Biochemist: This site on SsrA-binding protein mixes exposed hydrophobic side chains with backbone groups and positive charges. How does a minibinder cover the greasy parts while satisfying the polar ones?

The target: MPKGSGKVLSQNKKANHDYFIEETYETGIVLQGTEIKSIRAGRVNLKDSFAKIERGEVFLHNMHVSPYEQGNRYNHDPLRTRKLLMHRKEINKLIGLTKEKGYSLVPLKLYLKNGFAKVLLGLGKGKKNYDKREDLKRKDAKREIERAFRDSQKGF

The starting binder: MSEEEYKKFLKELREMFDKYGEEEELAKYLRENPDIDMDEFVNYAIRRVKNKELKDELMQFILDN

The two are predicted to dock like this:
């Protein structure tokens, strides 16, 4: 099945508003017992959630999963940090990108694929922390410097 | 999940548990919970198995499916 395909259980609409998303990654998620039942009922909220890479593993923070009516009401923190599952090669790529280029990892949607919960993780830059006018000015100035430098070298 | 897909996944899980000598625990749980779905079962098993290699294979199973 294609990446990101399946029955959508929750979407993070605010993430598409707040970020320029450049790449996406399909991830698995490790859940506690009754969490999958709450998620399948749509009792999950991805707003303001984010992922971080810590010690070579990916963790999803601030995803809210409501307690399930028949579950043990003391059994889990609705906002507990959850482990995401990704291929090693993808994790290694993201370590470099999130450290060197100012990218963030944000969940875009939660869906079912082959009966398993999946999180589509987006690699993006926050619009609030990104001054487009200043970035365009820096790009223009850099392009002008590079053009001038290239023209002086042609004299050889 | 289709009945054929469920039987396929269950066979894969049985082989995985048998590799580590834990097939009887799998069978016992499935007998006690005949209507458990696959995601519930795999996440339950991840929390309860003590063998680290089996736990890692169960996590990979989620990722790959």
């Amino acid at each position: 099945m294609p990446k990101g395909s399946g029955k959508v259980l929750s979407q993070n609409k605010k993430a598409n508003h707040d970020y320029f998303i450049e790449e996406t990654y399909e991830t698995g998620i490790v859940l506690q017992g009754t969490e999958i039942k709450s998620i399948r009922a749509g009792r999950v909220n991805l707003k303001d959630s984010f992922a971080k890479i810590e010690r070579g593993e990916v963790f999803l923070h601030n995803m809210h999963v409501s307690p399930y009516e028949q579950g043990n009401r003391y059994n889990h923190d609705p906002l507990r940090t959850r482990k995401l599952l990704m291929h090693r090669k993808e994790i290694n790529k993201l370590i470099g990108l999130t450290k060197e280029k100012g990218y963030s990892l944000v969940p875009l949607k939660l869906y079912l694929k082959n009966g398993f919960a999946k999180v589509l993780l987006g690699l993006g830059k926050g619009k609030k922390n990104y001054d487009k006018r200043e970035d365009l000015k820096r790009k223009d100035a850099k392009r002008e410097i590079e053009r001038a430098f290239r023209d002086s070298q042609k004299g050889f | 999940m289709s009945e054929e897909e469920y039987k396929k996944f269950l066979k894969e899980l049985r082989e995985m548990f048998d590799k580590y000598g834990e097939e009887e625990e799998l069978a016992k749980y499935l007998r006690e919970n005949p209507d458990i779905d696959m995601d519930e079962f795999v996440n339950y098993a991840i929390r309860r198995v003590k063998n680290k290699e089996l736990k890692d294979e169960l996590m990979q199973f989620i990722l790959d499916n």

Structural biologist: We can compare binder mutations step by step. Every structure and effect on binding here is computed, a prediction model's judgment of the interface rather than a measurement.

Biochemist: What does N43M+M59R+F61Y do?

Structural biologist: It ranks far lower than the start, with no reliable pose. Met43 cannot replace Asn43's hydrogen bond to the target's Leu31 backbone, and Arg59 puts charge where methionine met target Leu85. Either could contribute, as could Tyr61.

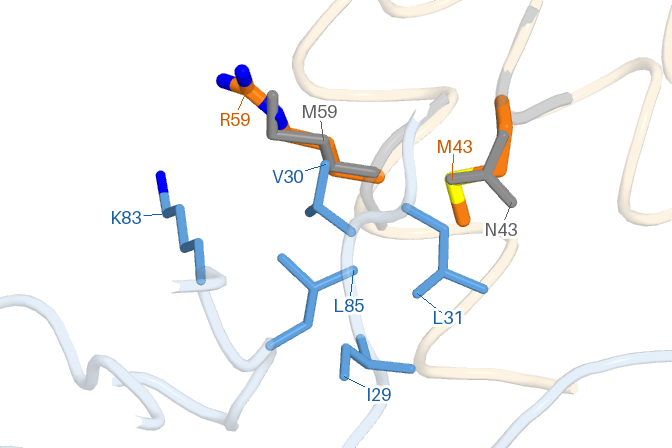
N43M and M59R near target Leu31 and Leu85, with old side chains gray, new ones orange and target residues blue. Only one of the repeated predictions is pictured each time, with dashes for its possible hydrogen bonds; the text goes by what most predictions agree on, which may be fewer bonds.

Biochemist: And D37E?

Structural biologist: The modelled interface improves, making this the current lead. In a binder loop, Asp37's salt bridge to target Arg40 gives way to Glu37 simply resting against it, which doesn't explain the gain.

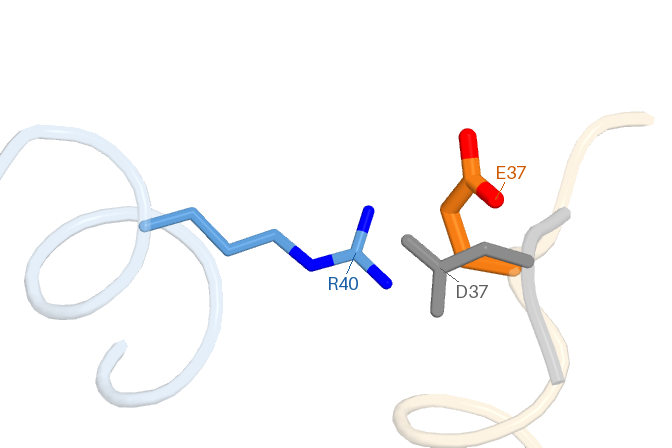
D37E beside target Arg40.

Biochemist: What about adding F9L+N43I+I62S?

Structural biologist: Predicted binding is much worse, and placement is uncertain. Ile43 has no side-chain donor for the target's Leu31 backbone, while Ser62 probably sacrifices Ile62's hydrophobic contact with target Leu85 and Phe116.

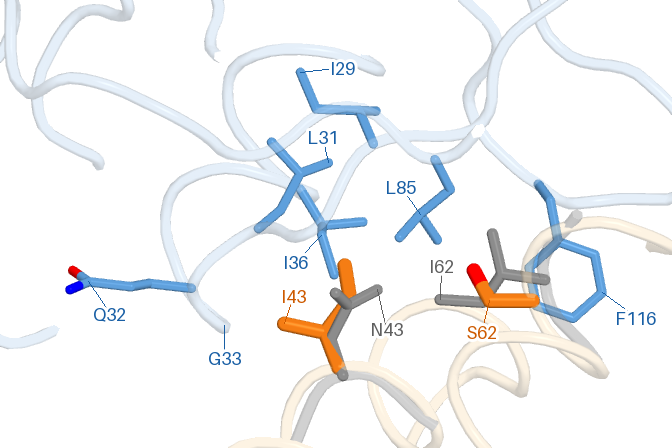
I62S and N43I overlaid on the earlier pose, near target Leu31, Leu85 and Phe116.

Biochemist: How does M1T+E40W+F61I fare?

Structural biologist: It ranks lower. Trp40 lies against target Gly33 and Ile36 but forfeits Glu40's salt bridge to target Lys37. Ile61 still meets target Phe116, and Thr1 makes no consistent contact. Their effects can't be separated.

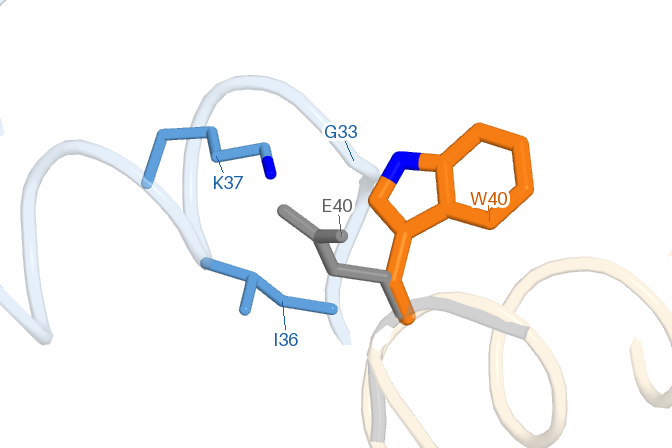
E40W among target Gly33, Ile36 and Lys37.

Biochemist: What does N43S do alone?

Structural biologist: The modelled interface deteriorates. From helix 3, Asn43 hydrogen-bonds to the target's Leu31 backbone; serine only grazes that residue, apparently too short in this setting.

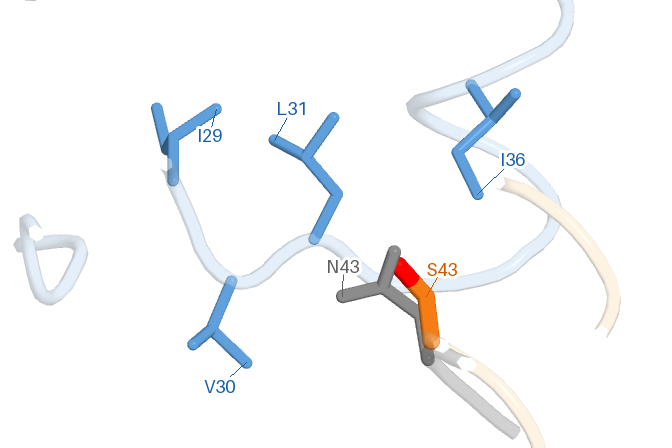
N43S beside target Val30 and Leu31.

Biochemist: And F9M, in helix 1?

Structural biologist: It is predicted to bind better and joins Glu37 in the current lead. Phe9 only skims target Asn114 and Phe116, whereas Met9 settles against the Phe116 ring, perhaps because it is more flexible.

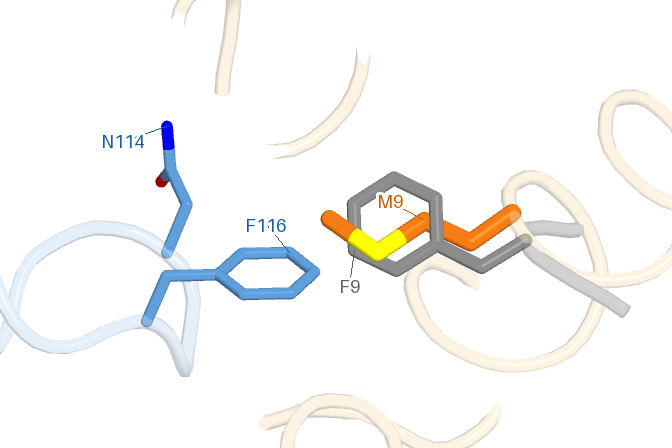
F9M near target Asn114 and Phe116.

Biochemist: What about I62M, in helix 4?

Structural biologist: This step ranks lower. Both residues touch target Leu85 and Phe116 and hydrogen-bond through their backbone to target Lys118. Binder Glu37 even regains contact with target Arg40, so the contacts leave the drop unexplained.

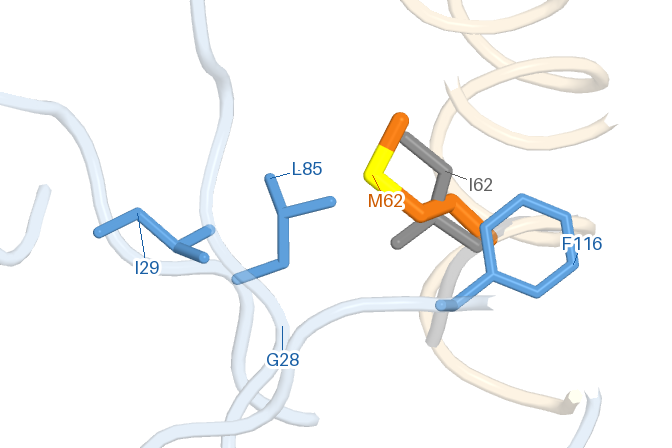
I62M beside target Leu85 and Phe116.

Biochemist: What happens with E37D+N43S+I62M?

Structural biologist: The modelled interface improves, and all three enter the current lead. Asp37 forms a salt bridge with target Arg40, Ser43 now touches target Val30 and bonds to the Leu31 backbone, and Met62 keeps isoleucine's partners. Binder Asp39 trades its Arg40 salt bridge for a hydrogen bond to the target's Ala117 backbone, and binder Ile46 reaches Val30, though some packing elsewhere is lost. Since N43S and I62M each rank lower alone, the combination may seat the binder differently.

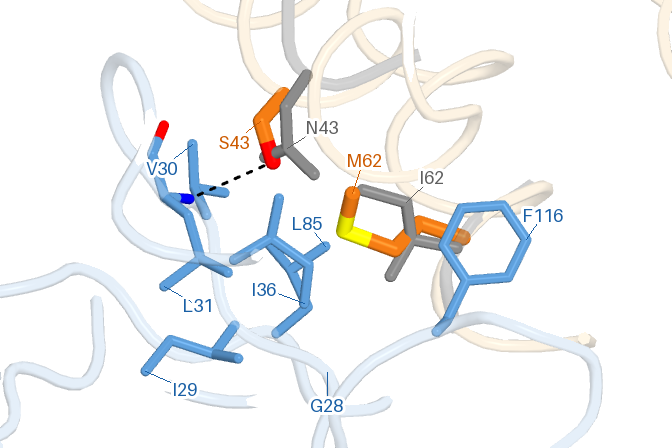
I62M and N43S with target Val30, Leu31, Leu85 and Phe116.

Biochemist: How about D39F+M59V+L63S?

Structural biologist: It ranks much lower, without a dependable pose. Phe39 cannot hydrogen-bond as aspartate does, and the smaller Val59 and Ser63 probably cover less of target Leu85, Met86 and His87.

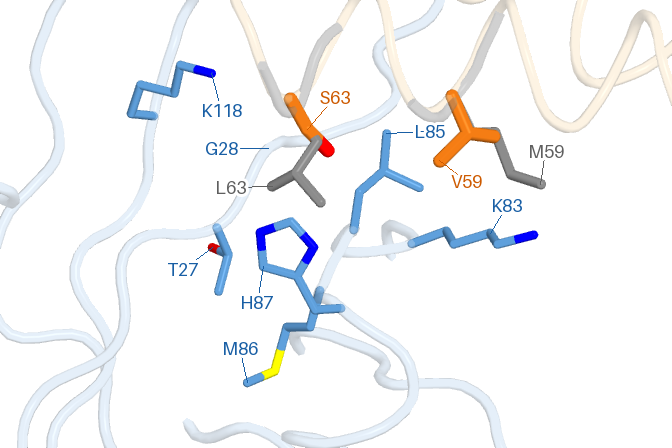
L63S and M59V overlaid on the earlier pose, near target Leu85, Met86 and His87.

Biochemist: And M9L+S43I+I46N?

Structural biologist: Expected binding is far worse, with no clear docking position. Ile43 removes the hydroxyl facing the target's Leu31 backbone, and Asn46 makes a hydrophobic contact with target Val30 polar. Both are plausible costs, though Leu9 may contribute.

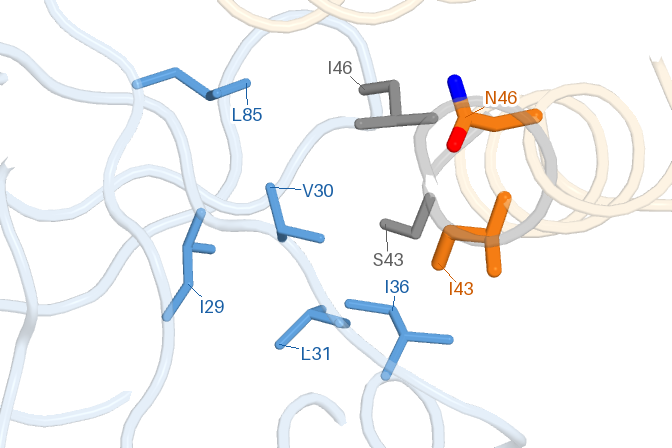
S43I and I46N near target Val30 and Leu31.

Biochemist: What comes of M9H+E40L+V42T?

Structural biologist: The modelled interface deteriorates sharply, leaving the new contacts unknown. Met9 and Val42 both lean on target Phe116, so more polar replacements may suit that ring poorly. Leu40's share is unclear.

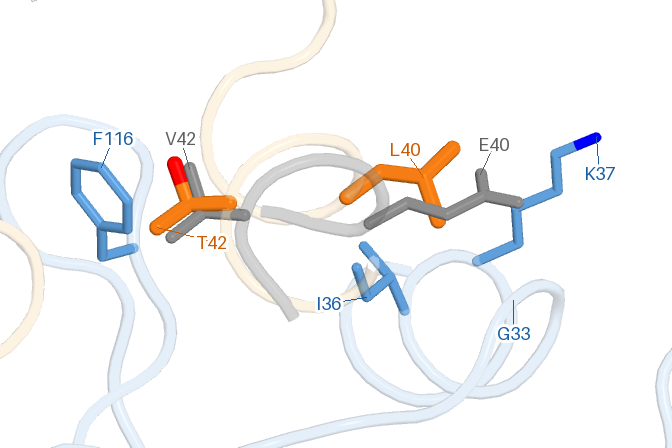
E40L and V42T near target Gly33, Ile36 and Phe116.

Biochemist: Suppose asparagine returns, with S43N?

Structural biologist: That ranks far lower. The bond to the target's Leu31 backbone survives, but binder residues 43, 46 and 47 all lose contact with target Val30. In this background, the smaller serine seems to let helix 3 sit closer.

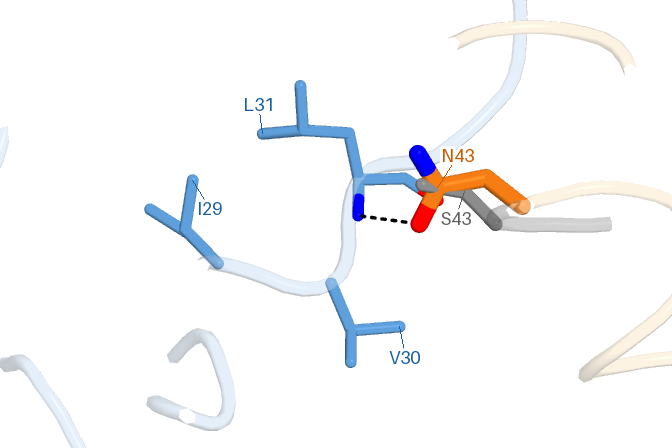
S43N beside target Ile29, Val30 and Leu31.

Biochemist: And E40T?

Structural biologist: It is predicted to bind much worse. Glu40 rests on target Gly33, while Thr40 merely brushes target Ile36, and binder Asp37 and Leu63 each lose some packing. A short, branched residue may fit this helix position badly.

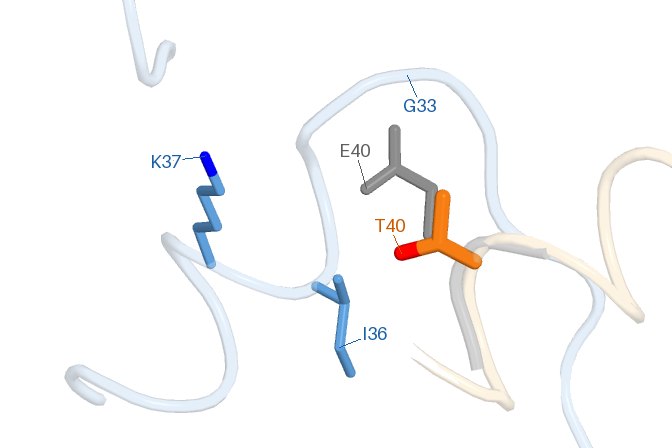
E40T near target Gly33, Ile36 and Lys37.

Biochemist: What does L63I change?

Structural biologist: The ranking is about level, so Leu63 stays. Isoleucine exchanges target Thr27 for Leu85 while keeping target Met86, His87 and the backbone bond to Lys118, apparently an even trade.

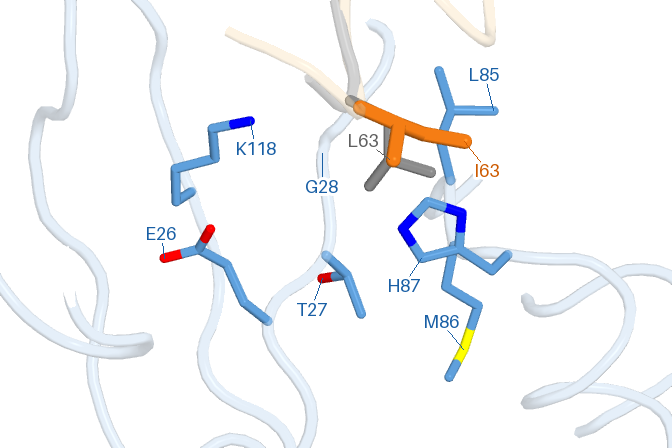
L63I among target Thr27, Leu85, Met86 and His87.

Biochemist: How does D39Q+M59E+M62K compare?

Structural biologist: It ranks far lower and cannot be placed confidently. Both methionines cover target Leu85, where burying charges would probably be costly, although Gln39 could also disturb the bond to target Ala117.

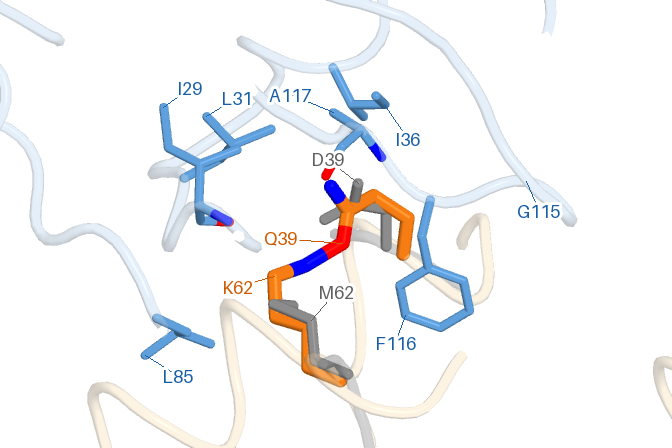
D39Q and M62K near target Leu85, Phe116 and Ala117.

Biochemist: And D39V by itself?

Structural biologist: The modelled interface deteriorates greatly. Valine still touches target Ile36 and Phe116 but loses the hydrogen bond to the Ala117 backbone. Binder Val42, Ser43 and Arg47 also lose contacts, suggesting that this bond helps position helix 3.

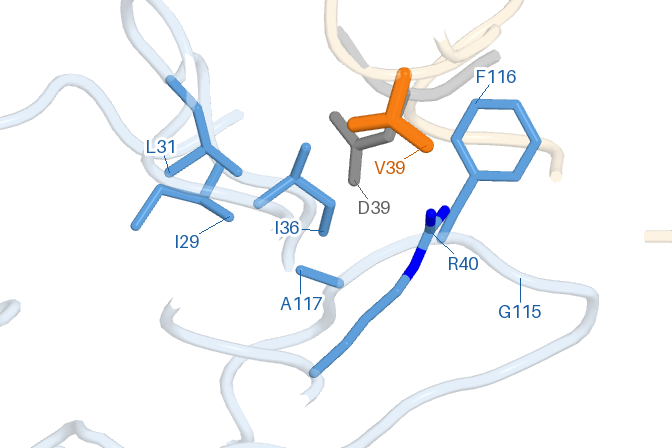
D39V beside target Ile36, Phe116 and Ala117.

Biochemist: What about M1L+D37E+D39H?

Structural biologist: Predicted binding is essentially unchanged, and the current lead stands. His39 bonds to the backbone of target Ala117 and also Ile29, Glu37 keeps the salt bridge to target Arg40, and Leu1 meets target Asn114. In this company, histidine seems able to fill Asp39's role.

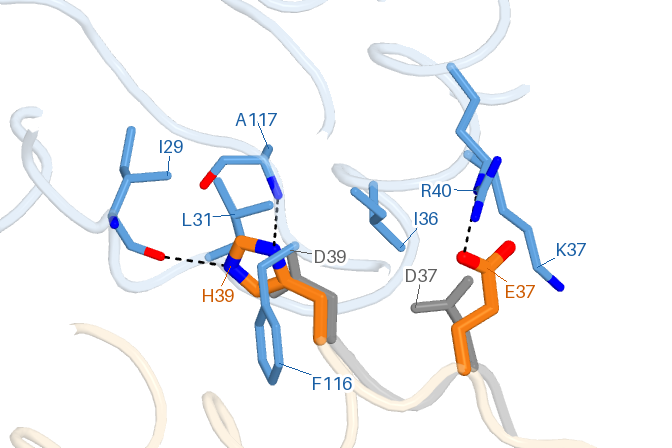
D39H and D37E with target Ile29, Arg40 and Ala117.

Biochemist: And V42D+I46V+F61N?

Structural biologist: This step ranks much lower, with no trustworthy pose. Val42 and Phe61 both contact target Phe116, so aspartate and asparagine probably strip away its hydrophobic cover, while Val46 has less reach toward target Val30.

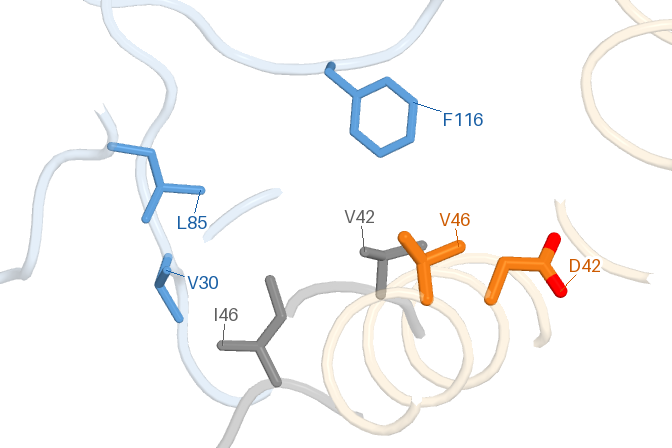
V42D and I46V overlaid on the earlier pose, near target Val30 and Phe116.

Biochemist: Which design ranks highest overall?

Structural biologist: The current lead, which differs from the start by F9M+N43S+I62M and ranks far higher, with a confidently modelled interface.

Its sequence: MSEEEYKKMLKELREMFDKYGEEEELAKYLRENPDIDMDEFVSYAIRRVKNKELKDELMQFMLDN

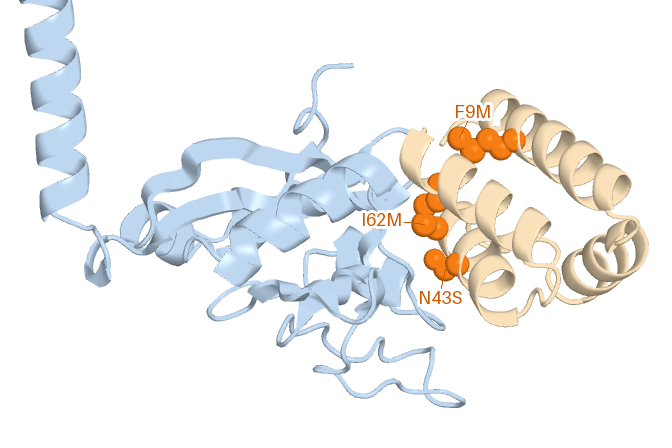
The final complex, with the target pale blue, the binder pale orange and side chains that differ from the start as orange spheres.

Biochemist: So what does this target want from a binder?

Structural biologist: The predictions favor hydrophobic side chains around target Phe116, supplied by binder Met9, Met38, Val42, Phe61 and Met62. Binder Met59 and Met62 cover target Leu85, Ile46 meets target Val30, and either leucine or isoleucine serves at 63.

They also favor hydrogen bonds to the target's backbone: aspartate, or possibly histidine, at binder position 39, and serine at 43, which outranks asparagine only in the background containing Asp37 and Met62. An acidic residue at 37 faces target Arg40, and glutamate is preferred to threonine at 40.

They disfavor purely hydrophobic side chains at 39 and 43, and polar or charged ones against target Phe116 and Leu85, though apart from D39V those warnings rest on combined mutations.